# Side-chain replacements in a minibinder for a bacterial DUF3764 protein

The target is a bacterial DUF3764 domain-containing protein.

Target sequence: MEIFFIAKFTCSYNEWKSVYDGDLELRKQFMKDDLVGKVNENTAMIKATITDPEKMEKVMSERIPEIAPKLGLEHEIYTLTKMNNE

Starting binder sequence: MLKFKVLMTKDSDDKVTFVARDEDGEEIFSFVYDLDENGITDLEDIAEYFIAYMVSQEDELFSEGSSAEFSFYDEDGNLLISLKLEYISKLSQ

Here is the predicted structure of the unmutated complex.
Amino acid sequence: MEIFFIAKFTCSYNEWKSVYDGDLELRKQFMKDDLVGKVNENTAMIKATITDPEKMEKVMSERIPEIAPKLGLEHEIYTLTKMNNE
Amino acid sequence: MLKFKVLMTKDSDDKVTFVARDEDGEEIFSFVYDLDENGITDLEDIAEYFIAYMVSQEDELFSEGSSAEFSFYDEDGNLLISLKLEYISKLSQ
């Protein structure tokens, strides 16, 4: 299942990215093939294949409260699907 | 559901302009993507990046229960890719 995250934060992009990169072992529990794009200094895009949605919910519910106050972090979660538009 | 047509115009070897129009043909958003600056080169990934950029800049565009279809076209009018964005949830502290 491919999920599209928009991460919004009040810290700098580099600060957010440093935390994101440091959490690799946590993310591997529920996603693979992540692609990160910088939208601006306060917003990033993450696209990933979710391998375990239940684990994602558990891990994020434990991790986000730890880091969100420091980074001012929110996520918006979407799906993106390729369409046959005729 | 919202529907947008996005024209991708190659301005130079490293820049692509995106212009999104609604169903009435009104331009609602435009963006210049720099391949050298951003590093994403795959067409589908660039289209997804544009969607992320547009959504992040247009606070009123998406809310609970919203979905949107994005159809990307080249300068010759060929449909390159069509993507459906669906809002799932907001995760905050």
């Amino acid at each position: 299942m491919e999920i599209f995250f928009i991460a919004k934060f009040t810290c700098s992009y580099n600060e957010w990215k440093s935390v994101y990169d440091g959490d690799l072992e946590l993310r591997k529990q529920f996603m693979k093939d992540d692609l990160v794009g910088k939208v601006n200094e306060n917003t990033a895009m993450i696209k990933a294949t979710i391998t375990d949605p239940e684990k994602m919910e558990k891990v994020m519910s434990e991790r986000i409260p730890e880091i969100a106050p420091k980074l001012g972090l929110e996520h918006e979660i979407y799906t993106l699907t390729k369409m046959n538009n005729e | 559901m919202l529907k947008f047509k996005v024209l991708m115009t190659k301005d130079s070897d490293d820049k692509v302009t995106f212009v999104a129009r609604d169903e009435d043909g009104e331009e609602i958003f435009s963006f210049v993507y720099d391949l050298d600056e951003n590093g994403i080169t795959d067409l589908e990934d660039i289209a997804e990046y544009f969607i992320a950029y547009m959504v992040s800049q247009e606070d009123e565009l998406f809310s609970e229960g919203s979905s949107a279809e994005f159809s990307f076209y080249d300068e010759d009018g060929n449909l390159l890719i069509s993507l459906k964005l669906e809002y799932i949830s907001k995760l905050s502290q």

All structures and binding changes described here are computed predictions, not measurements.

Round 1. The replacement E48A falls in the binder's first helix, where Glu48 touches target Leu80 and forms a salt bridge with target Lys47. Predicted affinity increases, and the variant becomes the current lead. Ala48 still touches Lys47, while binder Ile51 now reaches target Phe4. A small nonpolar group may let the helix settle against this partly hydrophobic surface, outweighing the lost ion pair.

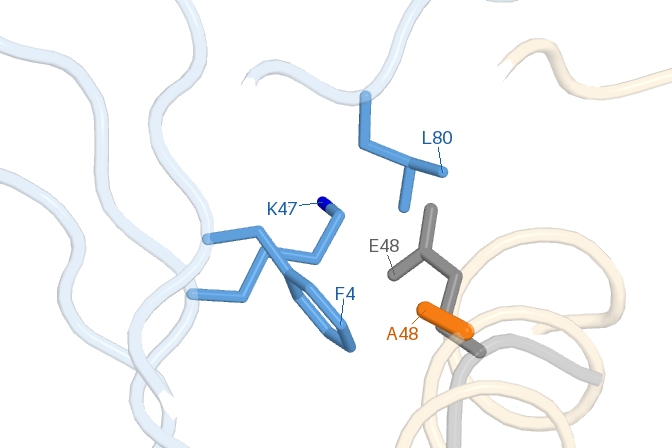
E48A is shown with Phe4, Lys47 and Leu80, with the old side chain in gray, the new one in orange and target residues in blue. Here and below, any dashes link polar atoms that lie close in one sampled model; some don't hold up in repeat predictions, and the text doesn't count them.

Round 2. K84H alters the binder's fifth strand, where Lys84 shares a backbone hydrogen bond with target Thr81 and lies against target Met83. Predicted affinity is essentially unchanged, so the current lead stands. Histidine preserves both interactions, suggesting that the position depends more on its main chain than on a positive charge.

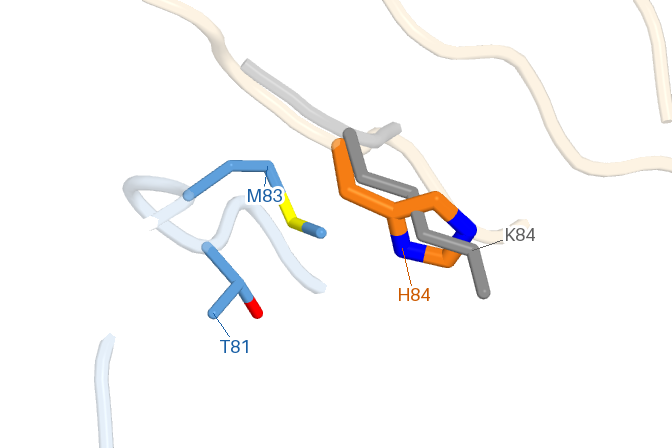
K84H is shown with target Thr81 and Met83.

Round 3. A52I enlarges a residue of the binder helix that rests on target Phe4 and Met45. The change is computed to be unfavorable and is dropped. Ile52 keeps both partners and adds target Ile6, but contacts shift along the helix. Some are gained, while binder Asp45, Ala48 and Tyr49 part from target Leu35, Lys47 and Gly37, respectively. The stiff, branched side chain may disturb how the helix sits.

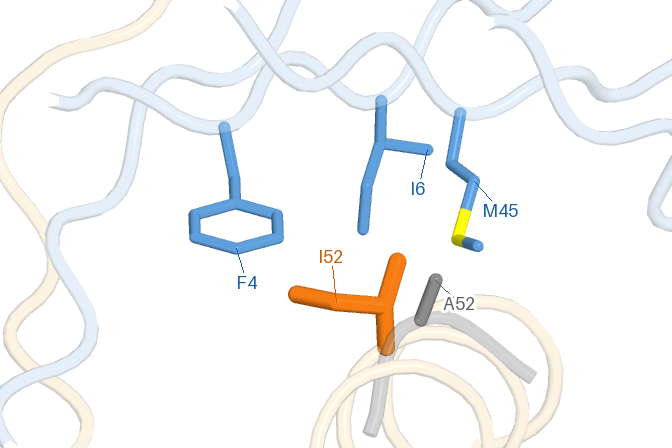
A52I is shown with target Phe4, Ile6 and Met45.

Round 4. S89I concerns the binder's fifth strand, where Ser89 is hydrogen-bonded to target Ile77, backbone to backbone. The variant is level with the current lead by the score and is not adopted. Ile89 retains the bond and also nestles against Ile77, but that extra hydrophobic contact apparently adds little.

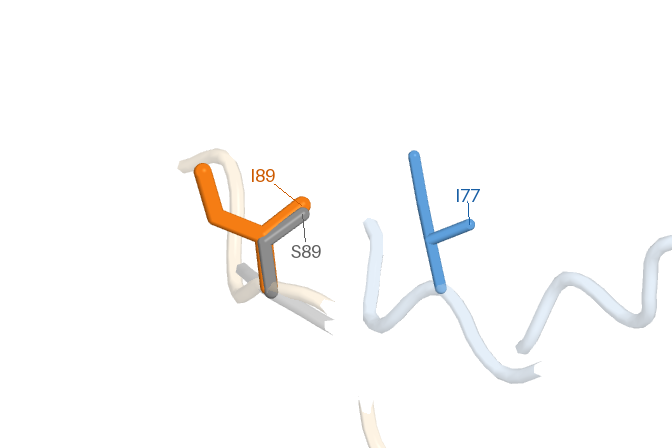
S89I is shown with target Ile77.

Round 5. A52K puts a long, charged side chain in place of the binder alanine facing target Phe4 and Met45. No clear change in affinity is expected, and alanine stays. Lys52 touches both residues and target Leu80, although its charge lies near target Lys47, which loses its salt bridge to binder Asp45. Size alone therefore cannot explain round 3. A flexible, unbranched chain may adapt where isoleucine cannot, with new packing offsetting the poorer electrostatics.

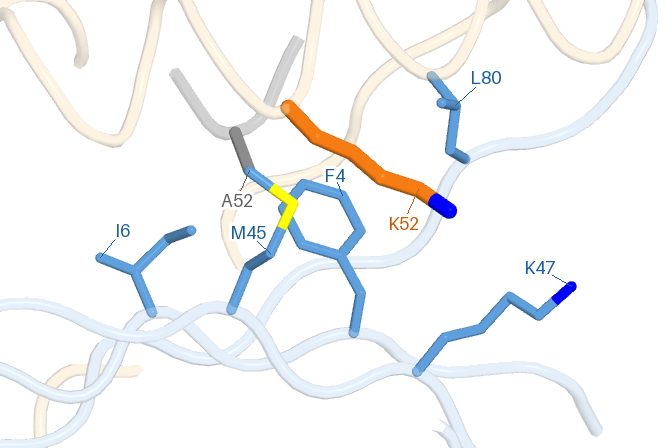
A52K is shown with target Phe4, Ile6, Met45, Lys47 and Leu80.

Round 6. In V55I+S92P, the outgoing residues are Val55 of the binder helix, which only grazes target Glu76 and Tyr78, and Ser92 of the binder's tail, which touches target Glu74. The pair is expected to enhance affinity, and both replacements enter the current lead. Ile55 lies against target Ile6 and Tyr78, Pro92 keeps the Glu74 contact, and binder Glu44 gains a salt bridge to target Lys47. The extra carbon may fill a gap and proline may steady the tail, but this round cannot separate their contributions.

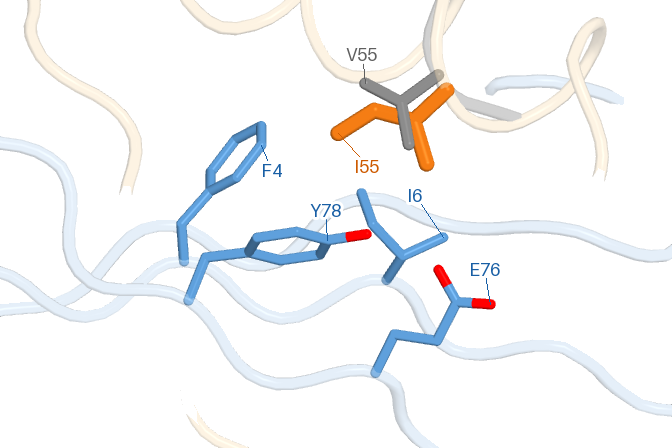
V55I is shown with target Phe4, Ile6, Glu76 and Tyr78.

Round 7. F62S+P92Y changes two binder loop residues: Phe62, which contacts target Tyr78, and Pro92, which contacts target Glu74. Predicted affinity decreases, and neither is retained. Ser62 hydrogen-bonds to target Glu76 and Tyr78, while Tyr92 meets target Ile64 instead of Glu74. The new polar bonds may poorly replace aromatic packing, or the tail may lose a useful restraint; either replacement could be responsible.

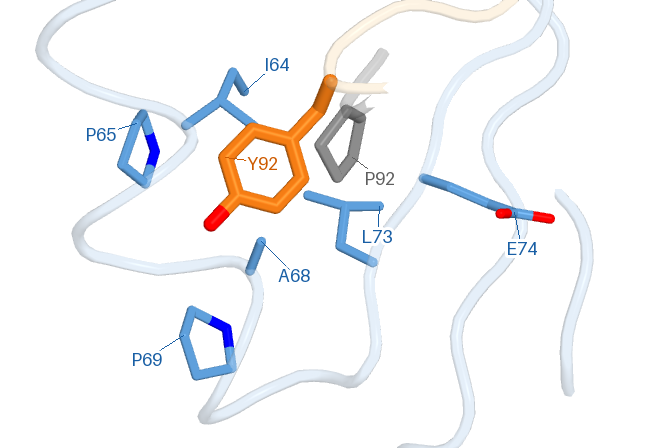
P92Y is shown with target Ile64, Pro65, Ala68, Pro69, Leu73 and Glu74.

Round 8. E86H lies in the binder's fifth strand, where Glu86 holds target Thr79 through a backbone hydrogen bond and a further one involving a side chain. The variant is superior by the score and becomes the current lead. His86 keeps only the backbone bond. Elsewhere, binder Ala48 reaches target Phe4 and binder Tyr87 reaches target Glu76, while binder Phe62 leaves target Tyr78. Removing a negative charge from a strand that passes acidic target residues may help, though the contacts give no clear explanation.

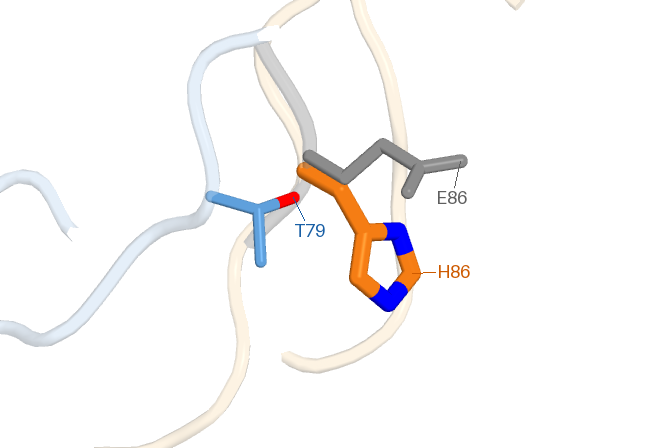
E86H is shown with target Thr79.

Round 9. E69N+K84H involves two binder residues that touch target Met83: Glu69 in the fourth strand and Lys84 in the fifth, which also bonds to the backbone of target Thr81. The pair is computed to be neutral and is set aside. His84 again preserves lysine's interactions, whereas Asn69 makes no persistent target contact and binder Ala48 loses target Phe4. Neither lost contact appears essential.

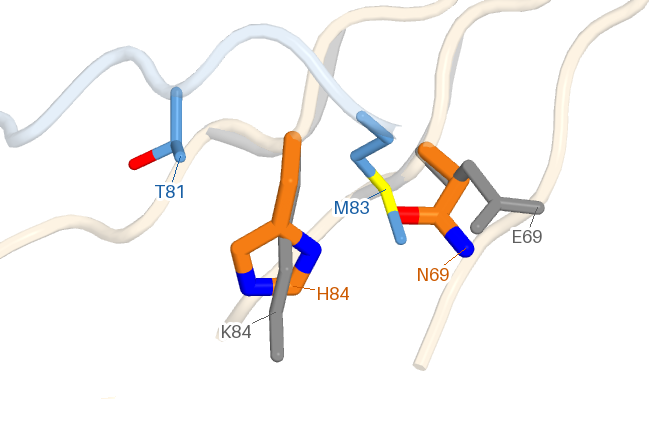
K84H and E69N are shown with target Thr81 and Met83.

Round 10. S89A removes the hydroxyl from the binder serine whose backbone pairs with target Ile77. Predicted affinity holds steady, leaving the current lead in place. Ala89 makes the same bond. With serine, isoleucine and alanine all performing alike, the main chain probably does the work here.

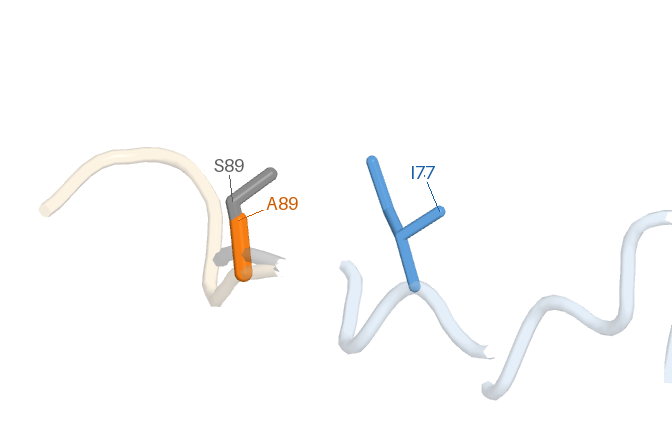
S89A is shown with target Ile77.

Round 11. I55V returns the starting residue to the binder helix, where Ile55 touches target Ile6 and Tyr78. The reversal is expected to reduce affinity, so isoleucine stays. Val55 keeps Ile6 but falls short of Tyr78, and binder Phe62 regains its contact with that ring without making up the difference. This single replacement isolates a benefit of isoleucine, probably its ability to span both target residues. The contribution of Pro92 remains unresolved.

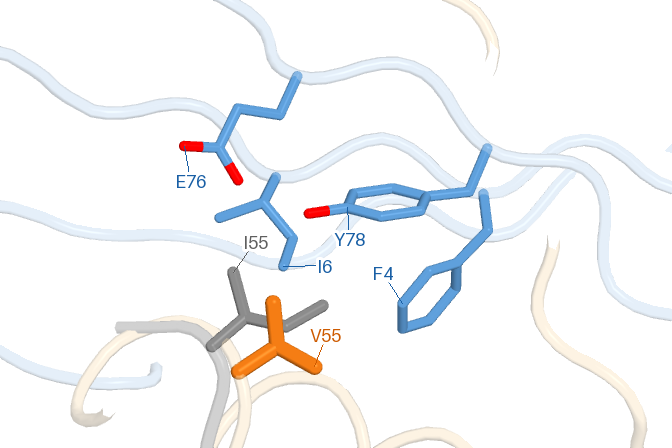
I55V is shown with target Phe4, Ile6, Glu76 and Tyr78.

Round 12. D45N+K90D alters two charged binder residues. Asp45 in the helix touches target Leu35 and pairs with target Lys47, while Lys90 in the fifth strand pairs with target Glu74. The variant is inferior by the score and is discarded. Asn45 keeps Leu35 and hydrogen-bonds to Lys47, but Asp90 finds no lasting partner, and binder Tyr87 and Pro92 lose target Glu76 and Glu74, respectively. Repulsion between Asp90 and these acids is a plausible cause, although the loss of charge at position 45 may also contribute.

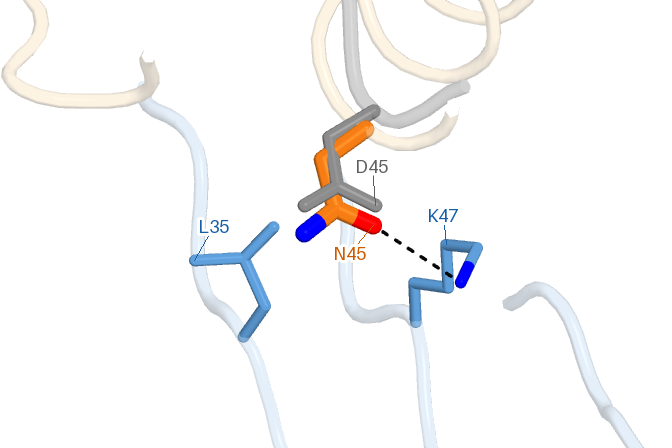
D45N is shown with target Leu35 and Lys47.

Round 13. S82A sits early in the binder's fifth strand, where Ser82 makes a backbone hydrogen bond with target Met83. The computed effect is negligible, and serine is kept. Ala82 maintains the bond and adds a nonpolar contact with Met83. As at position 89, the hydroxyl seems dispensable.

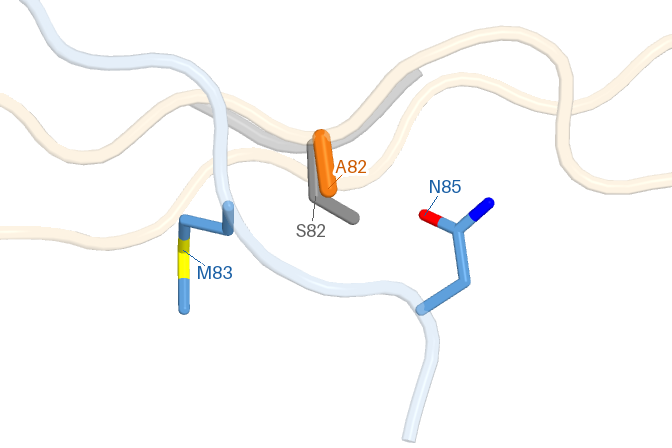
S82A is shown with target Met83 and Asn85.

Round 14. A52L+Y53E changes neighbors in the binder helix: Ala52, against target Phe4 and Met45, and Tyr53, against target Val39. The combination is computed to be unfavorable and is not carried forward. Leu52 adds target Ile6, Glu53 only brushes Val39 and Met45, and binder Glu44 loses its salt bridge to target Lys47. Leucine may crowd the site as isoleucine seems to, but trading an aromatic ring for a charge beside hydrophobic residues could equally explain the result.

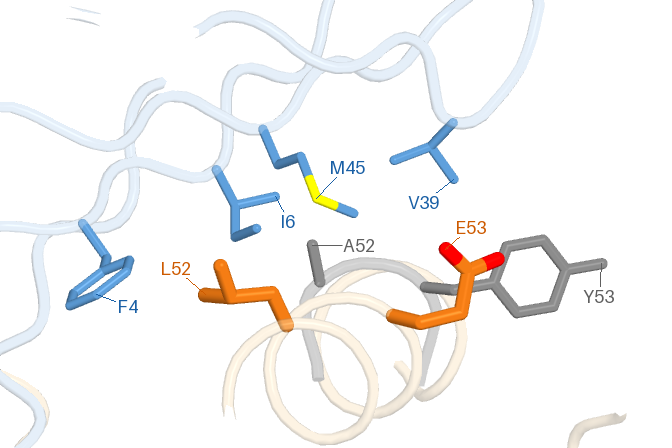
A52L and Y53E are shown with target Phe4, Ile6, Val39 and Met45.

Round 15. H86R+L91Y acts on the binder's fifth strand. His86 pairs with the backbone of target Thr79, and Leu91 pairs with that of target His75 while touching target Met60 and Ile77. Predicted affinity decreases, so the current lead remains. Both backbone bonds survive, but Tyr91 exchanges Ile77 for target Ile64, and the contacts that binder Ala48 and Tyr87 gained in round 8 disappear. Tyrosine may fit less well than leucine, or arginine may forfeit histidine's advantage.

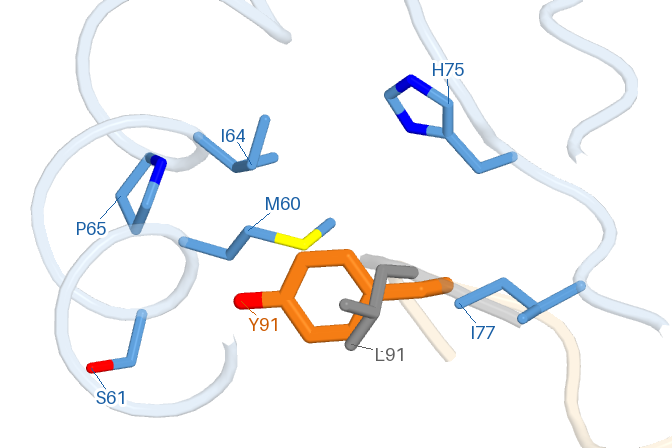
L91Y is shown with target Met60, Ser61, Ile64, Pro65, His75 and Ile77.

Round 16. L83F+L91E replaces two leucines in the same binder strand. Leu83 lies against target Leu80 and Lys82, and Leu91 against target Met60 and Ile77. The pair is expected to reduce affinity and is rejected. Phe83 keeps both partners, while Glu91 retains Ile77 and the backbone bond to target His75 but loses Met60. Binder Glu44 also switches its salt bridge from target Lys47 to Lys82. A carboxylate probably suits the nonpolar site at position 91 poorly, though a cost from Phe83 cannot be excluded.

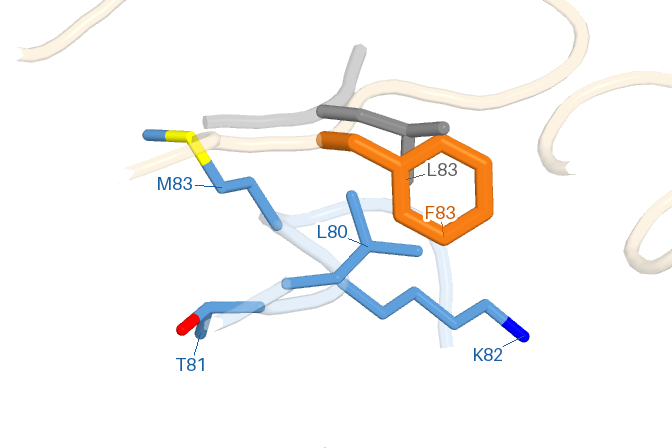
L83F is shown with target Leu80, Thr81, Lys82 and Met83.

The best design overall is the lead from round 8, carrying E48A+V55I+E86H+S92P. It is far superior to the starting binder by the score, and its interface is predicted with confidence.

Final binder sequence: MLKFKVLMTKDSDDKVTFVARDEDGEEIFSFVYDLDENGITDLEDIAAYFIAYMISQEDELFSEGSSAEFSFYDEDGNLLISLKLHYISKLPQ

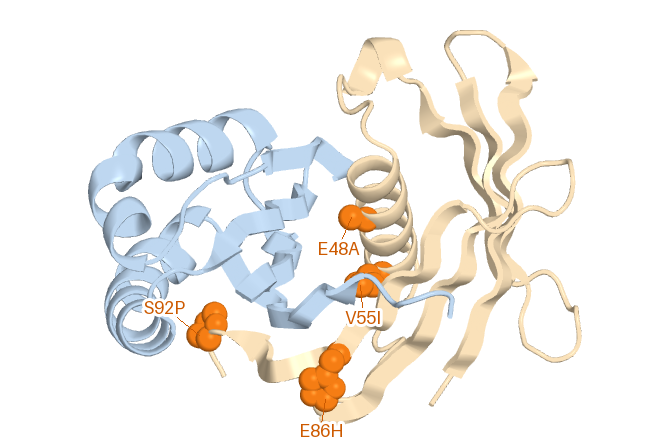
The final complex is shown with the target in pale blue, the binder in pale orange and the side chains that differ from the start as orange spheres.

The predictions favor a binder that pairs a strand with the target's backbone from His75 to Met83 and lays a helix across the adjoining sheet. Along the binder strand, positions 82, 84 and 89 appear to serve mainly through their backbones and tolerate the replacements tried, while histidine is preferred to glutamate at 86. Binder Leu83, Leu85, Tyr87 and Ile88 supply packing against the same target strand, although none is varied alone. Leucine is the best-supported choice at 91, beside target Met60 and Ile77, since both paired variants that replace it fare worse.

In the binder helix, the predictions favor close nonpolar fit over added bulk: alanine at 48 and 52 near target Phe4, and isoleucine at 55 spanning target Ile6 and Tyr78. The favored design also keeps Tyr49 and Tyr53 by target Val39, Glu44 and Asp45 opposite target Lys47, and Lys90 and Pro92 by target Glu74. Single replacements argue against glutamate at 48, isoleucine at 52 and valine at 55. Paired replacements caution, less firmly, against leucine at 52 and acidic residues at 53, 90 and 91. An added contact does not by itself raise predicted affinity, and a lost salt bridge or hydrogen bond need not lower it.